# Fitting a nanobody to a RelE/ParE family toxin

A binder that covers a mixed surface must bury nonpolar groups while giving polar ones partners or access to water. This is the problem posed by a type II toxin-antitoxin system RelE/ParE family toxin from Planctomycetota, where the site combines helices, a strand and loops. All structures here are models, and whether a change strengthens, weakens or maintains binding is decided by calculation, not experiment.

Target sequence: MSLPVVLGPRAQADLRDAFTWYEQQQAGLGRRCLADIGVTFRHIGLFPQGYQQVEGDVRAAPTHRFPYRVYYRLLANEVYVLGVLPDRTDPRHHQRRLARD

Starting nanobody: QVQLQESGGGLEQAGDSLRLSCAASGLTVKFLASGWFRQAPGKEREFVAYIWYFDGFTYYTNSVKGRFTISRDNAKNTVYLQMNSLKPEDTAVYYCARLAFDRTSGPAELIDYWGQGTQVTVSS

Numbering runs sequentially along each chain, without an antibody scheme. The starting nanobody, the first lead, sets CDR2 against the target helix bearing Arg16 and Phe19, and CDR3 against the strand residues Val5 and Leu7 and the helix bearing Phe41. Below, changed residues always belong to the binder, and the residues they touch to the target.

## 1. D55M/E109Q

Asp55 in CDR2 forms a salt bridge with Arg16, while Glu109 in CDR3 grazes Gly38 and Arg42. Replacing both is predicted to be severely damaging, and no reliable pose emerges. Two negative charges disappear from beside target arginines, with the salt bridge the likelier loss.

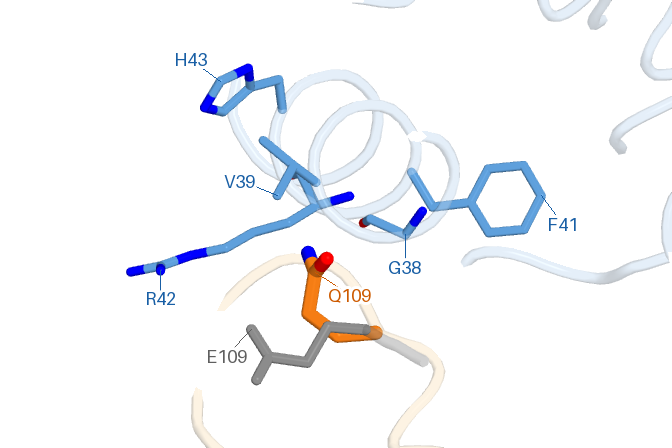
E109Q overlaid on the earlier pose near Gly38 and Arg42, with the old side chain gray, the new one orange and target residues blue. Here and below, any dashes link polar atoms that lie close in one sampled model; the discussion ignores those that don't recur across predictions.

## 2. F54V/F57S

In CDR2, Phe54 rests on Gln12 and Ala13, and Phe57 on Arg16. The calculation favors the pair, which becomes the current lead. Val54 keeps Gln12, and Ser57 only brushes Arg16. Binder Leu32, Trp52 and Tyr59 gain contacts with Gln12, Phe19 and Glu23, respectively, so shedding bulk may let the binder settle closer.

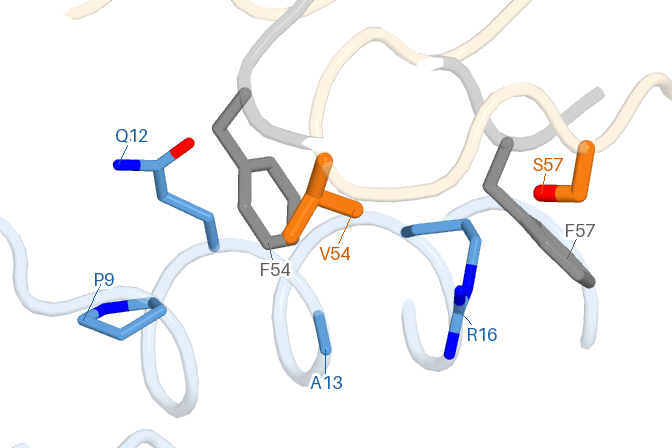
F54V/F57S beside Gln12, Ala13 and Arg16.

## 3. D55Y/Y59F/L99S

Asp55 pairs with Arg16, Tyr59 lies against Thr20, Glu23 and Gln24, and Leu99 skims Leu34. These changes are predicted to diminish binding sharply, leaving the pose uncertain. Losing the salt bridge is again a plausible cause, though it is not isolated.

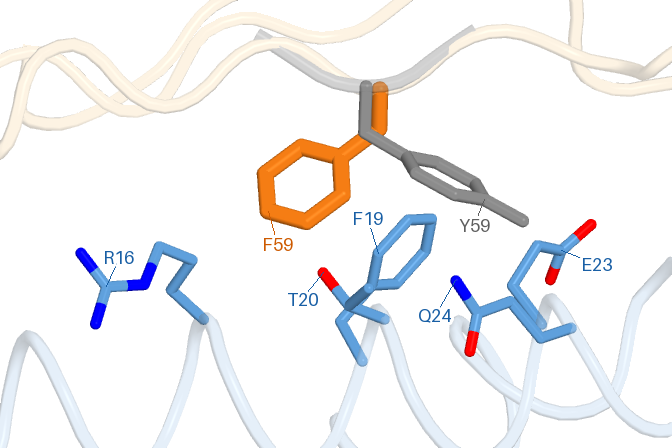
Y59F overlaid on the earlier pose near Thr20, Glu23 and Gln24.

## 4. Y59L/R103K/D112T

Tyr59 covers Thr20, Glu23 and Gln24. In CDR3, Arg103 grazes Val5 and Asp112 forms a salt bridge with Arg31. The combination is predicted to be advantageous and becomes the current lead. Leu59 packs against Phe19 and Thr20, Lys103 stays peripheral, and Thr112 has no lasting contact. Nonpolar packing on Phe19 may help, and the Arg31 bridge appears dispensable.

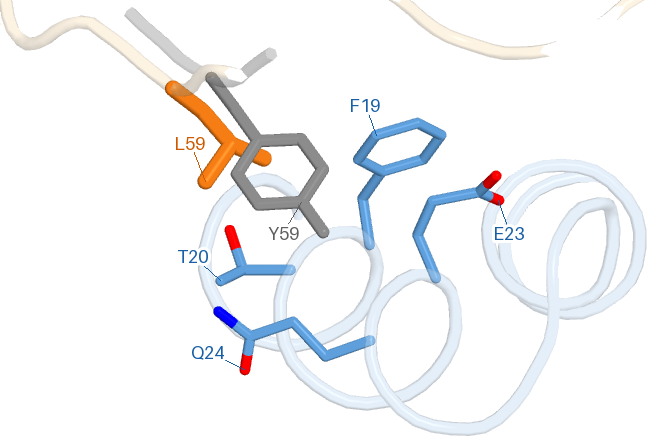
Y59L beside Phe19 and Thr20.

## 5. S57D/K103W

Ser57 now hydrogen-bonds to Arg16, and Lys103 lightly touches Val5 and Val6. The calculation strongly disfavors this design. Asp57 makes a salt bridge with Arg16 and Trp103 covers Val5, Leu7 and Phe41, but the pose shifts. Binder Leu32, Phe37 and Phe47 lose Gln12, Arg31 and Phe19, respectively, suggesting that local gains come at the expense of the wider fit.

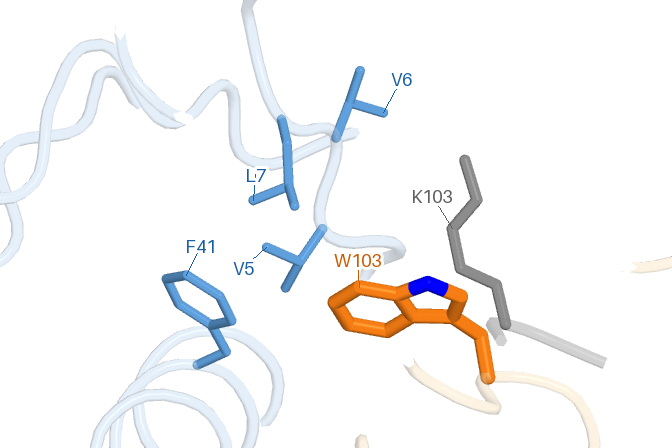
K103W beside Val5, Leu7 and Phe41.

## 6. V54T/S57A/L110N

Val54 contacts Pro9, Gln12 and Ala13, and Ser57 bonds to Arg16. Leu110 in CDR3 sits among Leu15, Leu34, Gly38 and Phe41. The changes are predicted to be very harmful, and no dependable pose results. Two nonpolar contacts turn polar and a hydrogen-bonding hydroxyl vanishes, any of which could matter.

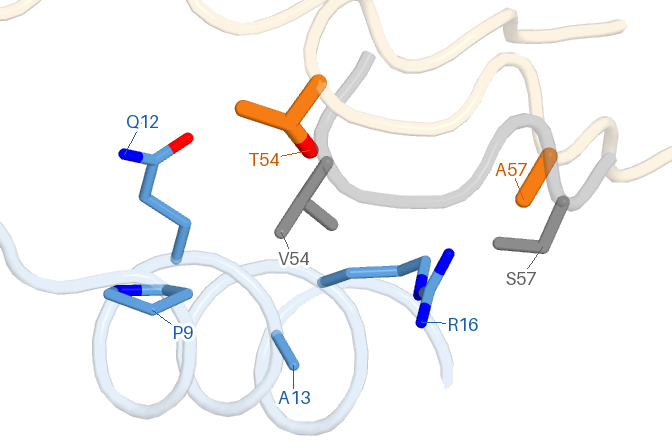
V54T/S57A near Pro9, Gln12 and Arg16.

## 7. P107L/L110Y

Pro107 leans on Arg42, and Leu110 occupies its nonpolar patch. Binding is predicted to fall steeply. Leu107 hardly reaches Arg42, while Tyr110 keeps Leu15, Leu34 and Gly38 but loses Phe41. The larger ring may fit poorly between the helices.

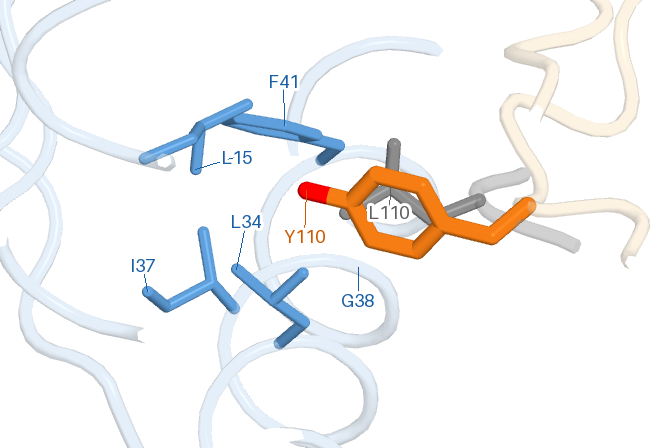
L110Y among Leu15, Leu34, Gly38 and Phe41.

## 8. G106L/L110Y

Gly106 grazes Ser2, and Leu110 has the same four partners. This pair is also strongly disfavored by the calculation. Both new residues retain the old contacts, so these do not explain the result. Tyr110, shared with the previous design, is the natural suspect.

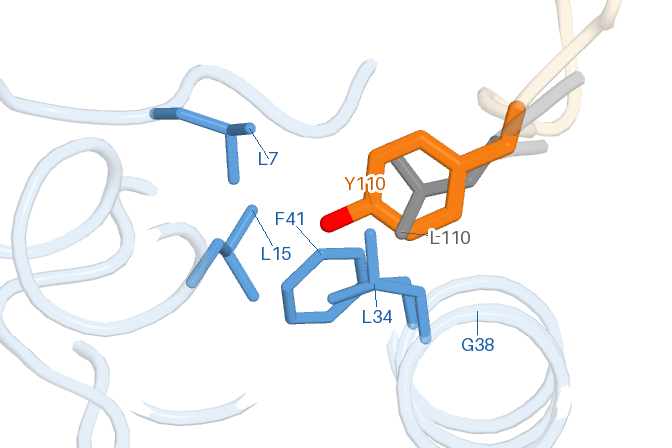
L110Y near Leu15, Leu34 and Phe41.

## 9. L59M/P107N

Leu59 lies on Phe19 and Thr20, and Pro107 on Arg42. The changes are predicted to be tolerated, with no clear gain, so the current lead stays. Met59 keeps both partners and adds Glu23, while Asn107 skims Ser2, Arg42 and Leu46. Both positions seem to allow some latitude.

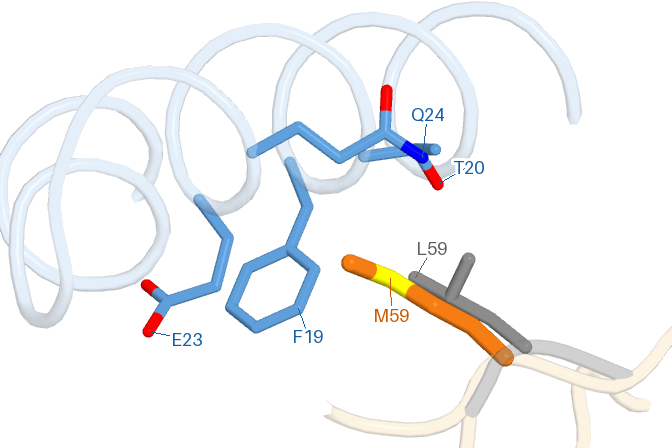
L59M beside Phe19, Thr20 and Glu23.

## 10. L32I/L110A

Leu32 in CDR1 contacts Leu7 and Gln12, and Leu110 spans Leu15, Leu34, Gly38 and Phe41. The pair is predicted to be highly damaging. Ile32 keeps its partners, but Ala110 only brushes Gly38, and binder Phe101 loses Val5. Alanine probably leaves the nonpolar patch underfilled.

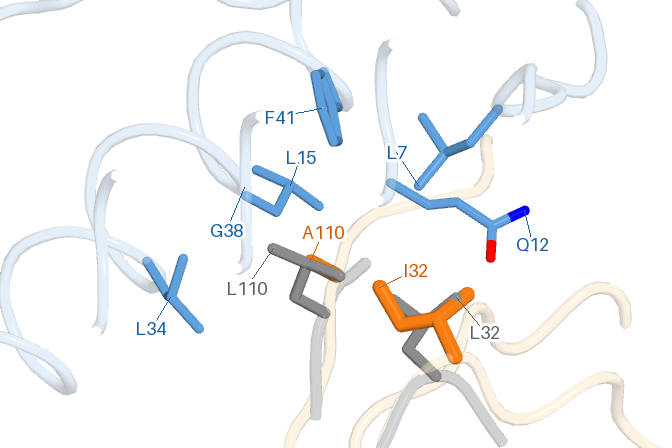
L32I/L110A with Leu7, Gln12, Leu34 and Gly38.

## 11. Y50R/L59Y/F101M

Tyr50 and Leu59 both meet Phe19, with Leu59 also on Thr20. Phe101 in CDR3 covers Val5, Leu7 and Phe41. The calculation heavily disfavors this design and finds no convincing pose. A charge placed against Phe19 could be costly, but the three effects cannot be separated.

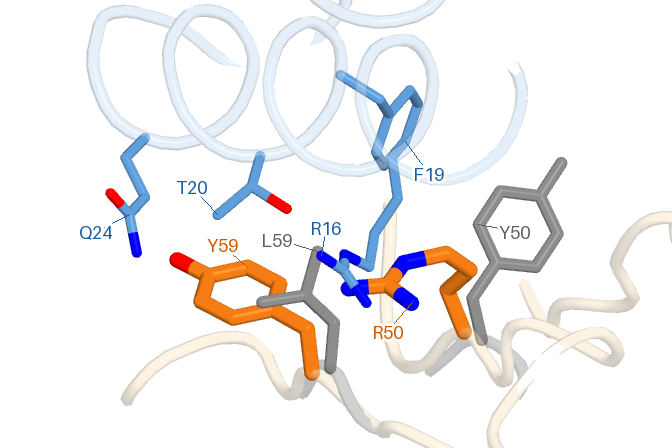
Y50R/L59Y overlaid on the earlier pose near Arg16, Phe19 and Thr20.

## 12. S57K/F101Y/A108V

Ser57 bonds to Arg16, Phe101 covers Val5, Leu7 and Phe41, and Ala108 touches Val5. Together the changes are predicted to diminish binding. Tyr101 adds a hydrogen bond to the Val5 backbone and Val108 reaches Phe41, but Lys57 brings a positive charge close to Arg16. Repulsion may outweigh the added contacts.

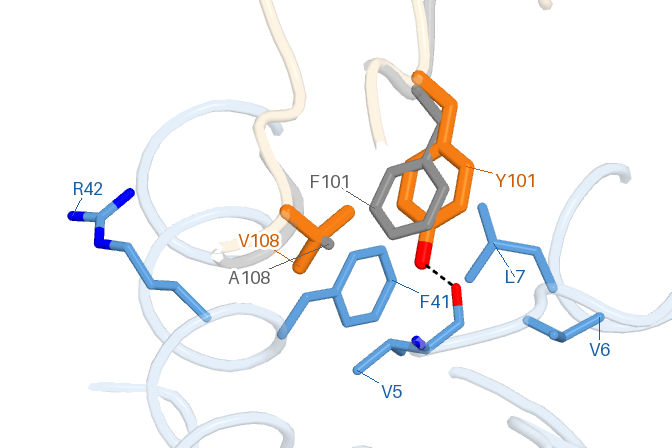
F101Y/A108V beside Val5, Leu7 and Phe41.

## 13. G106S/L110Q

Gly106 sits lightly by Ser2, and Leu110 packs between the helices. This design is predicted to be harmful. Ser106 grazes Arg42, Gln110 makes no persistent contact, and binder Trp52 and Phe101 lose Leu15 and Val5, respectively. A polar amide is probably a poor match for the patch that leucine covered.

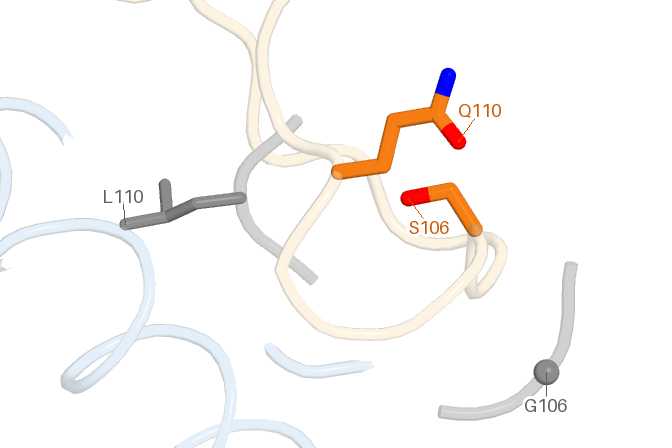
G106S/L110Q with the old binder overlaid on the new pose and no target residue near enough to draw.

## 14. L32K/D55S/F101I

Leu32 meets Leu7 and Gln12, Asp55 pairs with Arg16, and Phe101 lies on Val5, Leu7 and Phe41. A large loss of binding is predicted, with no trustworthy pose. The missing salt bridge, a charge beside Leu7 and the branching of isoleucine could each contribute.

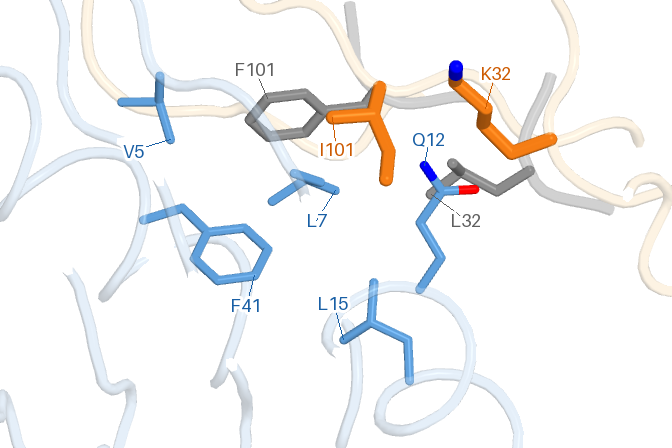
L32K/F101I overlaid on the earlier pose near Val5, Leu7, Gln12 and Phe41.

## 15. F101L/K103N

Phe101 packs against Val5, Leu7 and Phe41, while Lys103 skims Val5 and Val6. The pair is predicted to boost binding and becomes the current lead. Leu101 keeps all three partners with less bulk, and Asn103 rests on Pro4 and hydrogen-bonds to the Val5 backbone. Together they plausibly suit a strand offering both nonpolar side chains and polar backbone groups.

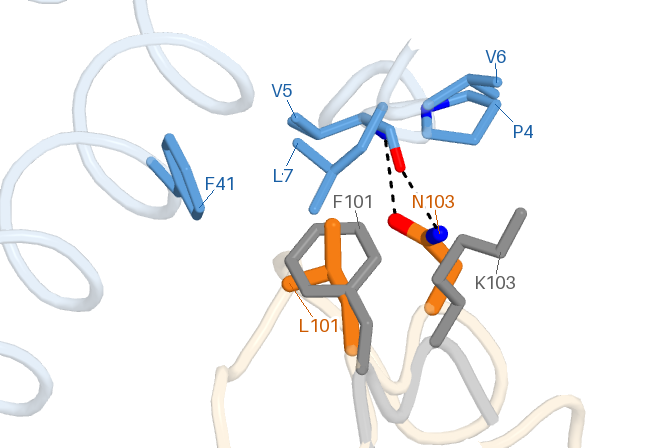
F101L/K103N beside Pro4, Val5, Leu7 and Phe41.

## 16. L32R/N103G

Leu32 touches Leu7 and Gln12, and Asn103 engages Pro4 and the Val5 backbone. The changes are predicted to be severely damaging, and the pose is unresolved. Arginine would put a charge against Leu7, while glycine has no side chain to offer the strand.

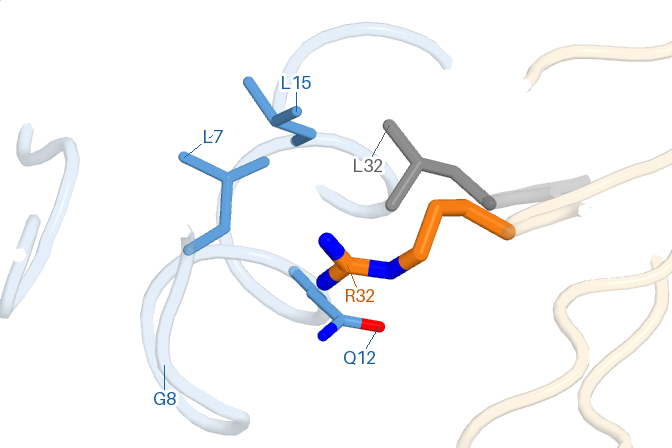
L32R overlaid on the earlier pose near Leu7 and Gln12.

## 17. L32G/N103D/L110I

Leu32 and Asn103 have those same partners, and Leu110 now rests on Leu34 and Gly38. The calculation strongly disfavors the trio. Ile110 adds Phe41, but Gly32 loses contact and Asp103 loses the backbone bond. Binder Phe31 takes up Leu7, Gln12 and Leu15, apparently without making up for these and neighboring losses.

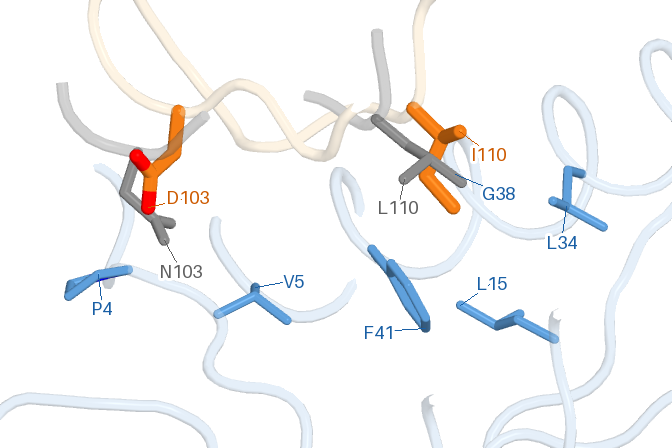
N103D/L110I near Pro4, Val5, Leu34 and Phe41.

## 18. L59Y/N103Q/A108L

Leu59 contacts Phe19 and Thr20, Asn103 contacts Pro4 and Val5, and Ala108 touches Val5. The combination is predicted to be harmful. Tyr59 gives up Phe19 and hydrogen-bonds to Gln24, and Gln103 keeps the backbone bond but loses Pro4. Leu108 reaches Phe41 and Arg42 and may crowd its neighbors, since binder Leu101 loses Phe41 and Pro107 loses Arg42 and Leu46.

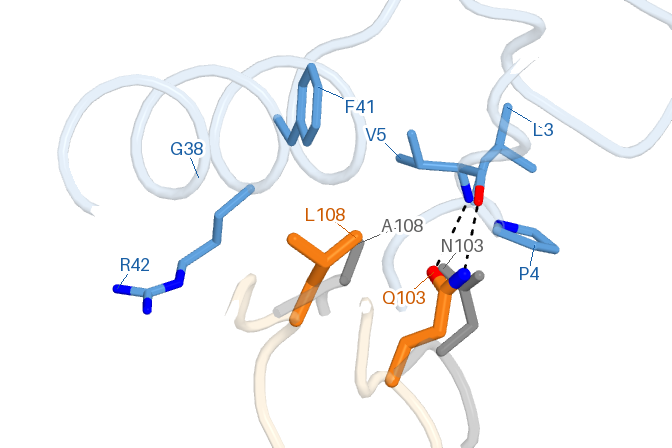
N103Q/A108L near Pro4, Val5, Phe41 and Arg42.

## What this target asks of a binder

The best design is number 15, which carries F54V/F57S/Y59L/F101L/K103N/D112T relative to its successive parents, with position 103 originally arginine. It is predicted to bind far better than the start, with a confidently modelled interface.

Final sequence: QVQLQESGGGLEQAGDSLRLSCAASGLTVKFLASGWFRQAPGKEREFVAYIWYVDGSTLYTNSVKGRFTISRDNAKNTVYLQMNSLKPEDTAVYYCARLALDNTSGPAELITYWGQGTQVTVSS

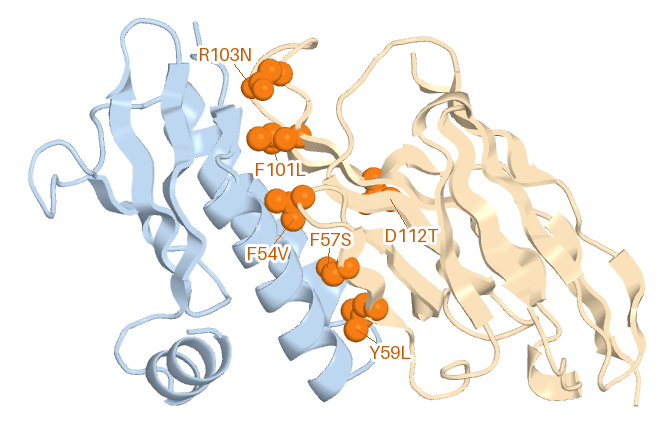
The final complex, with the target pale blue, the binder pale orange and side chains that differ from the start as orange spheres.

Because changes always came in groups, individual preferences remain inferences. At target Arg16, the predictions favor Asp55 for a salt bridge and a small hydrogen-bonding Ser57. Around target Phe19, they favor retaining the binder's aromatic Phe47, Tyr50 and Trp52, with leucine or methionine at 59. Compact Val54 suits target Pro9 and Gln12, while framework Phe37 and Trp114 cover target Arg31.

The predictions also favor leucine at three binder positions: 32 against Leu7 and Gln12, 101 against Val5, Leu7 and Phe41, and 110 against Leu34 and Gly38. Binder Asn103 supplies a hydrogen bond to the strand backbone, with Ala108 remaining small nearby.

They argue against removing Asp55, replacing Leu32 or Leu110, placing a positive charge beside target Arg16, and adding bulk such as tryptophan at 103 or leucine at 108. In these models, a new contact is worth little when it disturbs the packing around it.